# Mutating a nanobody against coenzyme PQQ synthesis protein D

The target was coenzyme PQQ synthesis protein D from Alphaproteobacteria: MLSTDIPCLPRGVRLHHDRIRNAWVLLAPERAITLDAVGHAILNEVDGARSFGEITSVLADRYDAPQDQIQKDSAGFLDALRSRRFLDVSE

The starting nanobody, numbered sequentially rather than by an antibody scheme: QLQLVESGGGLVQAGGSLRLSCTASGSTDSMGWFRQGPGKEREFVAYIRIEYGTTYYADSVKGRFTISRDNAKNTLYLQMNSLKSEDTAVYYCAARTGPIDSDYVWGKGTRVTVSS

The predicted pose of the binder on its target:
Amino acid sequence: MLSTDIPCLPRGVRLHHDRIRNAWVLLAPERAITLDAVGHAILNEVDGARSFGEITSVLADRYDAPQDQIQKDSAGFLDALRSRRFLDVSE
Amino acid sequence: QLQLVESGGGLVQAGGSLRLSCTASGSTDSMGWFRQGPGKEREFVAYIRIEYGTTYYADSVKGRFTISRDNAKNTLYLQMNSLKSEDTAVYYCAARTGPIDSDYVWGKGTRVTVSS
């Protein structure tokens, strides 16, 4: 994941709050994954328009954390979603 | 199976401090603290991603609570300062073994009571 990459949710993939589990999930038509609090916070900023650098800058400000740490955490998470086809990336 | 054991809860007066501990029986990708007050749903308190040490806090505890981890001991800490009566809850240690496709593993909880 590069700072200029633009992540987006593929068609049919969305965030959903599972009230029964009291957890956020990333839903696809025939599969889902459970998110931790950090995964939810990252994906909540993914809109298909902002770059990875813009997203991590927002998260660093929101959590009062070093941007380089936020970038490393977020890149690892988003790259894992990309490899599972829960995330698309463009430049 | 990953197991989490909390300790450090107790009775403390408002303005006081407590330190909670949580020892994990195996490797974790992330760990954190949640709490459940009387008649309330379990809520996020603080979280740490292990690889880079990035910390995350709920707004209600920022500046008062500090999460940290001793990697050698596989132990998570929550230093709670300037405690308020609103901080009264059962505090649960939680962990995940991967960034996706793992559920939270929960400890049994440790009770914190803040009296005025």

All structures and binding outcomes here were predicted by computer, not measured.

1. The first mutant carried D103Y in the nanobody's CDR3, where the aspartate only grazed target T34. The mutation was predicted to be neutral for binding, so the starting design remained the incumbent. The tyrosine rested against target T34, but nanobody Y52 lost its contact with target D73, and the two changes may have cancelled.

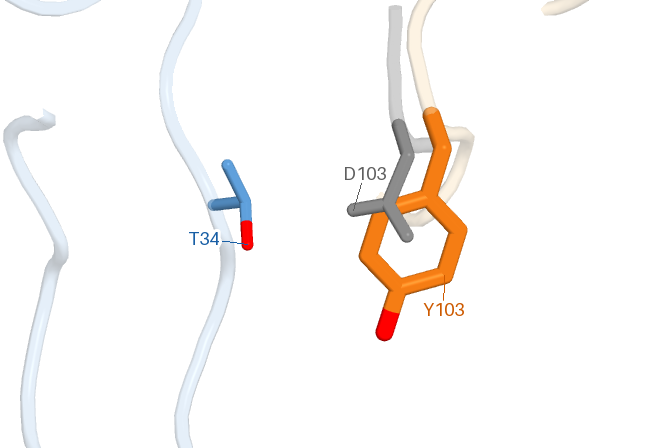
D103Y beside target T34, with the old side chain gray, the new one orange and the target residue blue. Only one of the repeated predictions is pictured each time, with dashes for its possible hydrogen bonds; a bond that most other predictions lack is treated as absent in the text.

2. Y104T replaced a CDR3 tyrosine that lay against target D36 and hydrogen-bonded to the backbone of target A37. The variant was expected to bind on par with the incumbent and was not kept. Threonine made no lasting target contact, but nanobody Y47 gained a hydrogen bond to target D36, possibly in compensation.

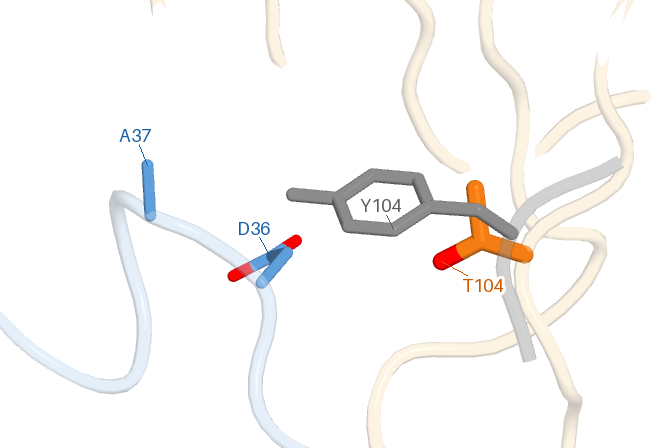
Y104T with target D36 and A37.

3. T54S removed a methyl group from a CDR2 threonine that lightly brushed target Q69, I70 and D73. The mutation pushed predicted binding downward and was dropped. No reliable pose emerged to explain this, though the branched threonine may have filled space or steadied the loop better than serine.

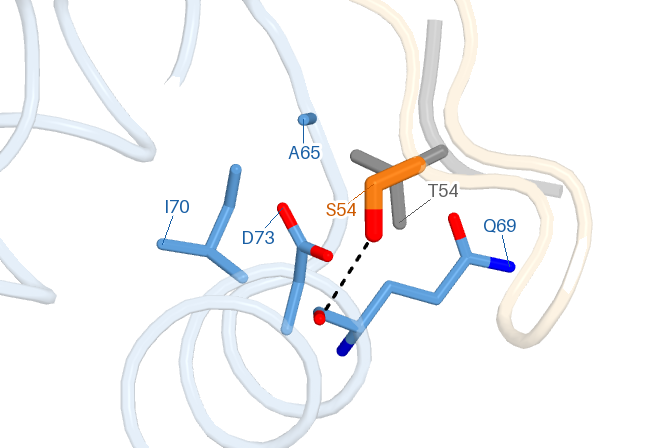
T54S with target A65, Q69, I70 and D73.

4. D101Y changed the CDR3 aspartate that formed a salt bridge with target R84. It was computed to be strongly unfavorable for binding, and the incumbent stood. The mutant could not be placed with confidence. Losing the charge, adding a bulky ring, or both could have been responsible.

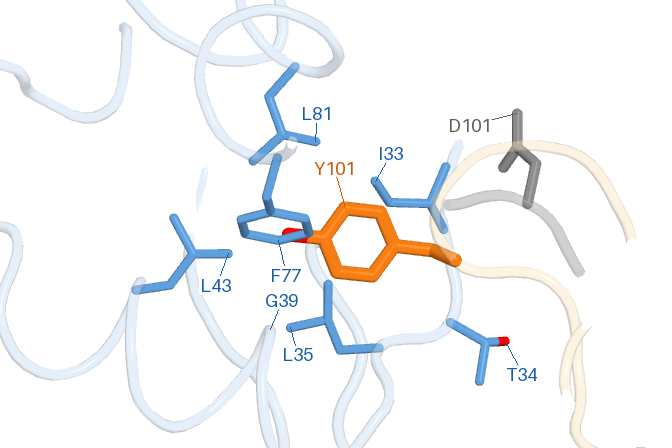
D101Y laid onto the earlier design's pose, with target residues including I33, T34, L35, F77 and L81.

5. Y104I returned to the tyrosine that contacted target D36 and the backbone of target A37. This variant's modelled binding roughly matched the incumbent's, and it was set aside. Isoleucine gave up the hydrogen bond and leaned on target T34 and D36. As with threonine, the result suggested that the tyrosine was dispensable.

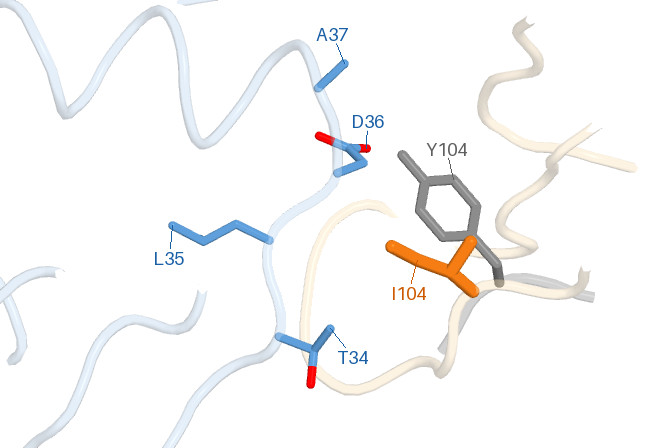
Y104I with target T34, L35, D36 and A37.

6. T55K put lysine at the end of CDR2, where threonine had scarcely reached target A65. The mutation moved predicted binding upward, and this mutant became the incumbent. Lysine only skimmed target Y63 and A65, while its neighbor, nanobody T54, now pressed against target D73. The benefit may have been indirect, through a shift of the loop or attraction to an acidic stretch of the target.

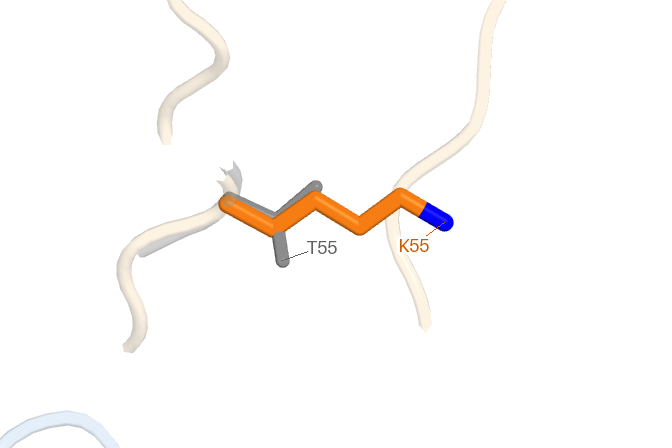
T55K, with no target residue close enough to be drawn.

7. Y47K exchanged a tyrosine just ahead of CDR2 that rested on target D36 and V38. It was predicted to be neutral for binding and was not adopted. Lysine formed a salt bridge with target D36, nanobody Y104 hydrogen-bonded to that same aspartate, and nanobody K62 met target D64. However, nanobody R49 lost its bridge to target D36 and its contact with target V38, and nanobody R96 came away from target D36. One positive partner had apparently displaced others.

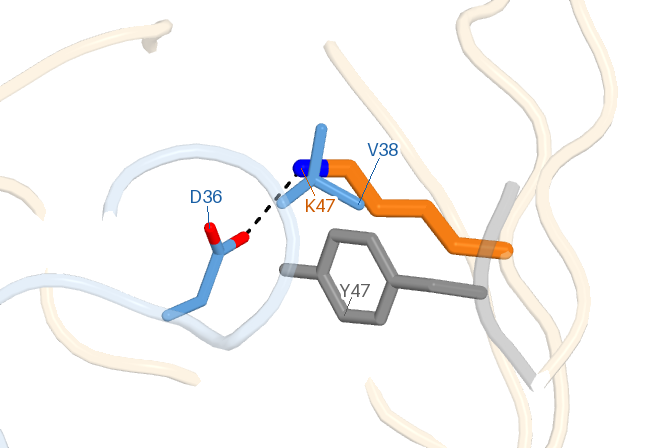
Y47K with target D36 and V38.

8. Y52R altered a CDR2 residue that lay along target K72 and hydrogen-bonded through its backbone to target Q69. The variant was expected to bind far more weakly than the incumbent and was discarded. Arginine kept the contact with target K72 and gained a salt bridge to target D73, but lost the hydrogen bond. Placing a positive charge against a lysine may have cost more than the bridge returned.

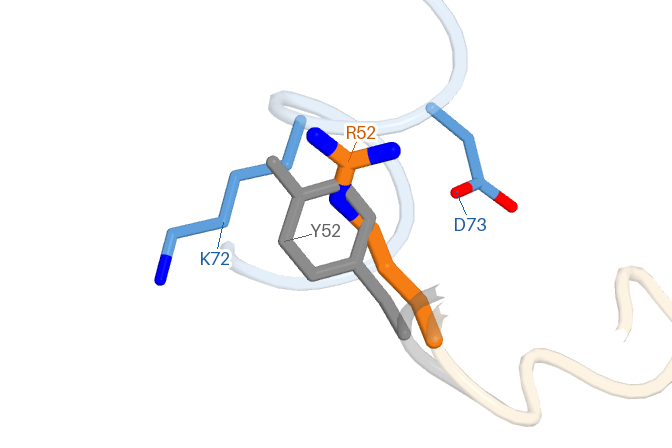
Y52R with target K72 and D73.

9. T54Y and P99V came together. The threonine touched target Q69 and hydrogen-bonded to target D73, while the CDR3 proline grazed target F77. The pair drove computed binding sharply downward, and neither was kept. No dependable pose was found. Tyrosine may have been too large for the threonine's place, but the two effects could not be separated.

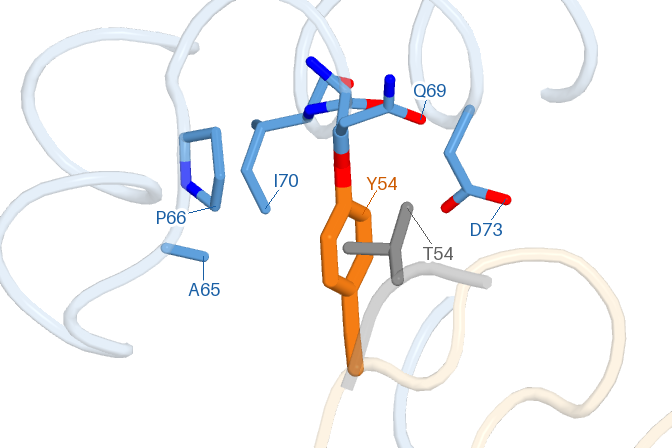
T54Y with target A65, P66, Q69, I70 and D73.

10. P99I changed only the proline that skimmed target F77. It was predicted to be favorable for binding and joined T55K in the incumbent. Isoleucine packed against the ring of target F77, probably burying nonpolar surface that the compact proline had left exposed.

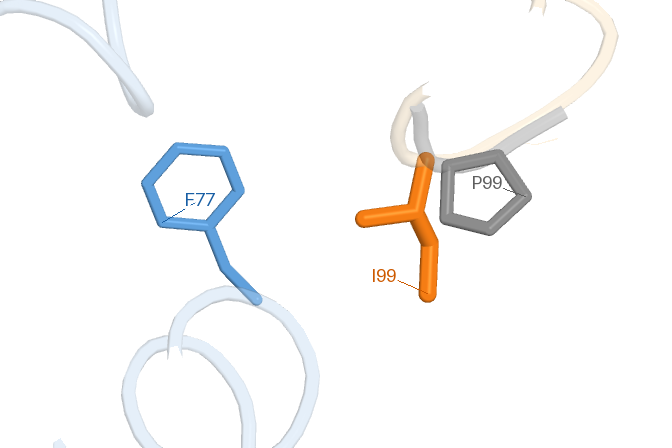
P99I with target F77.

11. Y56G and I99L were paired. The tyrosine, just past CDR2, nestled against target V38, Y63 and I70 and hydrogen-bonded to target D73, while the isoleucine touched target F77. Much weaker binding was predicted for this variant, so the incumbent stayed. Its pose was uncertain. Removing so well connected a ring seemed the likelier cause, although leucine was never tested alone.

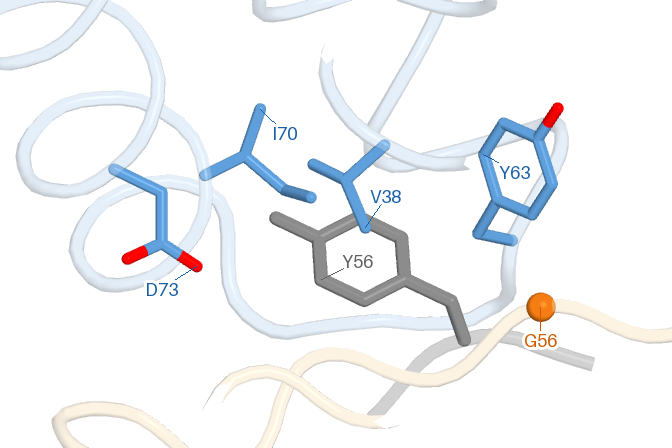
Y56G with target V38, Y63, I70 and D73.

12. T54Y reappeared, now with R96S in CDR3. The threonine contacted target Q69, I70 and D73, and the arginine touched target D36 and hydrogen-bonded to the backbone of target T34. Together the mutations sent modelled binding steeply downward and were dropped. There was no trustworthy pose to inspect. Both mutants containing T54Y had fared badly, which suggested crowding against the target helix without proving it.

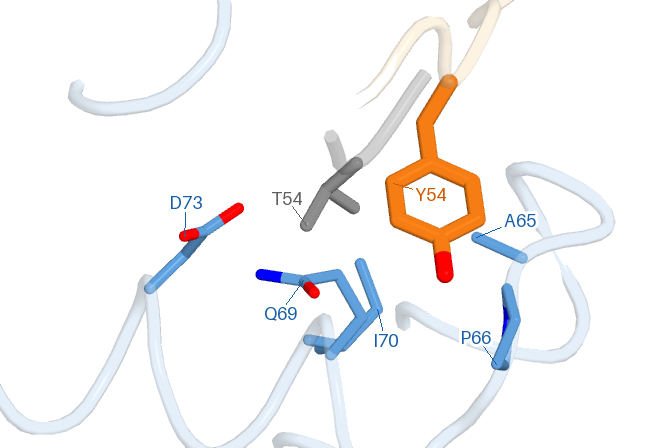
T54Y near target A65, P66, Q69, I70 and D73.

13. I50G was combined with D103Y. The CDR2 isoleucine had no stable target contact, and the aspartate just brushed target T34. The combination was computed to be favorable for binding, and both mutations entered the incumbent. Glycine grazed target D73, and tyrosine settled on target T34. Nanobody R49 gained contact with target D36 and a salt bridge to target D73, which nanobody Y56 now also pressed against. Meanwhile, nanobody Y47, Y52 and T54 each gave up an interaction. Since D103Y had been neutral in the starting design, glycine may have helped by letting CDR2 rearrange, but it was not tested alone.

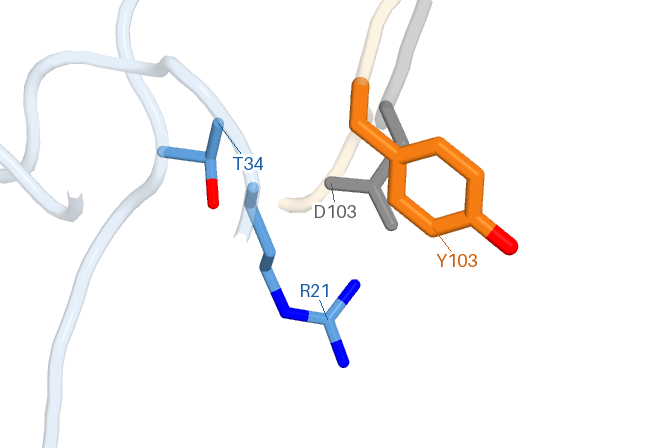
D103Y with target R21 and T34.

14. D101K reversed the charge of the aspartate paired with target R84. The variant was expected to bind much less well than the incumbent and was rejected. It yielded no convincing pose. Repulsion from target R84 was plausible, but uncharged tyrosine had also done poorly here, so the position may have needed a short or acidic side chain.

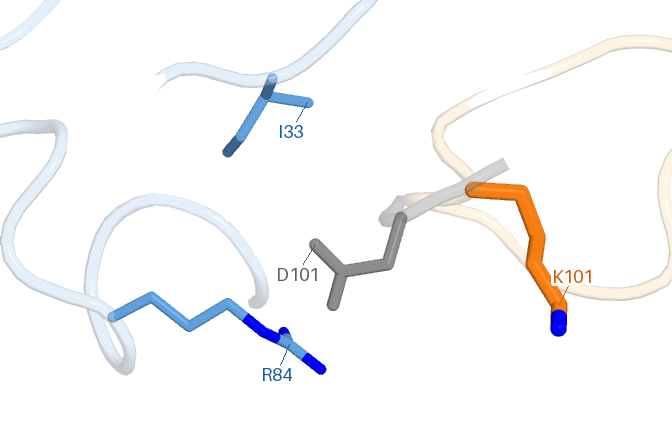
D101K with target I33 and R84.

15. S30R in CDR1 accompanied R49F in CDR2. The serine hardly reached target D36, whereas the arginine formed salt bridges with target D36 and D73 and lay against target V38 and F77. The pair pushed predicted binding far downward, leaving the incumbent in place. The complex could not be modelled confidently. Phenylalanine's inability to form salt bridges was a likely cause, though S30R may have contributed.

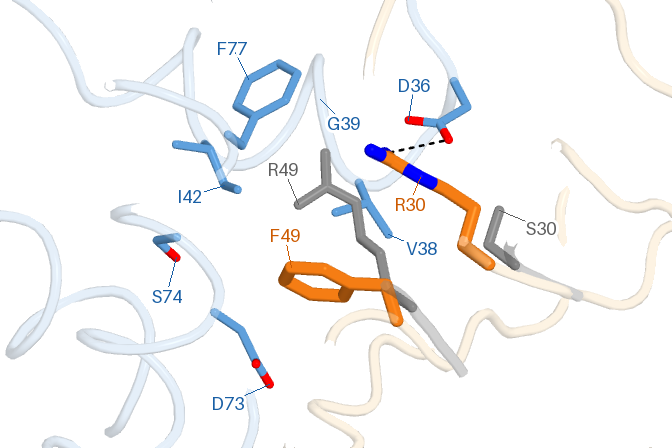
R49F and S30R with target residues including D36, V38, D73 and F77.

16. R96V and G98S both lay in CDR3. The arginine touched target D36 and hydrogen-bonded to the backbone of target T34, while the glycine had no consistent target contact. The pair was predicted to be favorable for binding and was carried forward. Valine only brushed target D36, and serine found no steady partner on the target. Nanobody F44, Y47 and T54 gained packing against target Y63, V38 and I70, respectively, while nanobody I100 left target I33 and nanobody D101 lost its bridge to target R84. Better seating elsewhere may have outweighed these losses, but neither mutation could be credited alone.

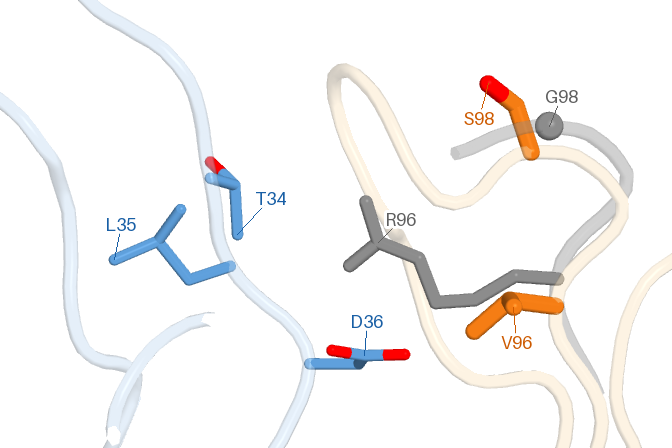
R96V and G98S with target T34, L35 and D36.

17. I99D replaced the isoleucine resting on target F77. The variant's computed binding fell far below the incumbent's, and it was discarded. Aspartate barely met the ring, and nanobody T54 and S102 lost contact with target I70 and L35, respectively. A charged group was presumably a poor match for an aromatic surface that had favored isoleucine over proline.

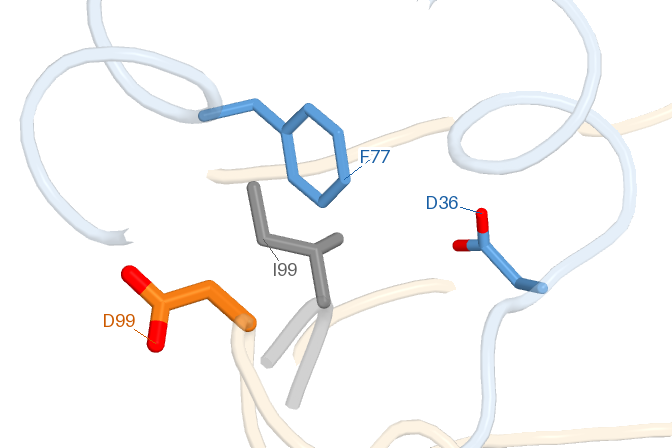
I99D with target D36 and F77.

18. I100L was tried with Y104I. The CDR3 isoleucine sat among target F77, A80, L81 and R84, and the tyrosine contacted target D36 and the backbone of target A37. The mutations pulled predicted binding a long way down and were not kept. Leucine touched the same target residues, but the new I104 held no steady contact. Nanobody F44, S102 and Y103 came away from target A37, L35 and T34, respectively, although S102 gained a hydrogen bond to the backbone of target D36. Y104I had been neutral in the starting design, so leucine's different branching was a suspect, as was the combination itself.

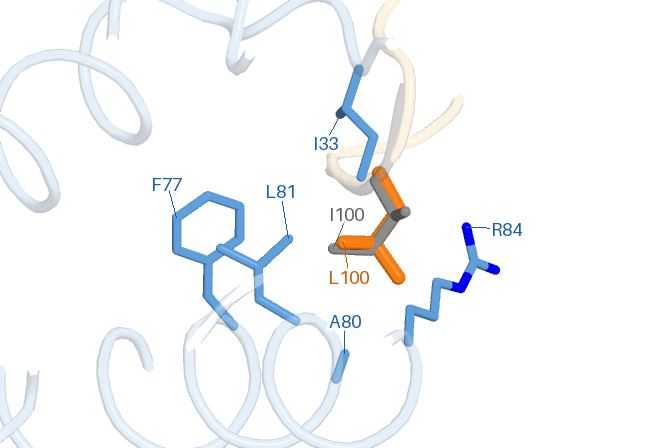
I100L with target I33, F77, A80, L81 and R84.

19. Y104T was retried in the current incumbent, whose tyrosine still touched target D36 and hydrogen-bonded to the backbone of target A37. It was again predicted to be neutral for binding and was left out. Threonine only grazed target D36. Nanobody V96 and I99 picked up contacts with that aspartate, and nanobody F34 with target A37, while nanobody F44, R49 and T54 each lost an interaction. The gains and losses seemed to balance.

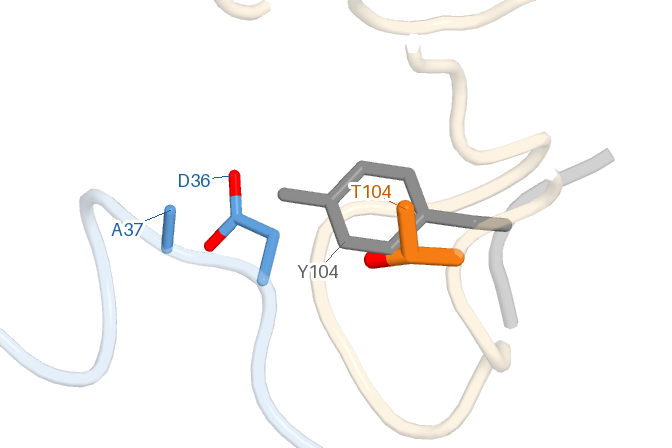
Y104T beside target D36 and A37.

The best design was mutant 16, which carried I50G, T55K, R96V, G98S, P99I and D103Y. Its interface was modelled with confidence, and its predicted binding was far better than the starting nanobody's.

Its sequence: QLQLVESGGGLVQAGGSLRLSCTASGSTDSMGWFRQGPGKEREFVAYIRGEYGTKYYADSVKGRFTISRDNAKNTLYLQMNSLKSEDTAVYYCAAVTSIIDSYYVWGKGTRVTVSS

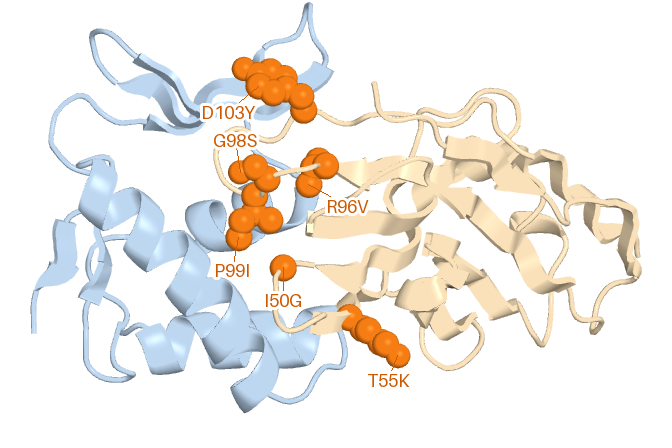
The final complex, with the target pale blue, the nanobody pale orange and the side chains that differ from the start as orange spheres.

The predictions favored a binder that met this target's acidic residues with polar groups and its helical surfaces with close packing. Nanobody R49 supplied a positive charge between target D36 and D73. A compact threonine at nanobody position 54 fitted against target Q69, I70 and D73, and a tyrosine at 56 covered target V38, Y63 and I70 while hydrogen-bonding to target D73. The aromatic nanobody residues F44 and Y47 added packing around target V38.

In CDR3, the predictions favored isoleucines at 99 and 100 against the target helix bearing F77. They also favored keeping nanobody D101, which ended up hydrogen-bonded to the backbone of target T34, as did the backbone of nanobody S102. Nanobody position 104 tolerated single substitutions, and, back in CDR2, lysine at 55 helped with little direct contact.

The nanobody changes they disfavored were arginine at 52, serine at 54, aspartate at 99, and tyrosine or lysine at 101. R49F, T54Y, Y56G and I100L also looked best avoided, though each was seen only alongside another mutation.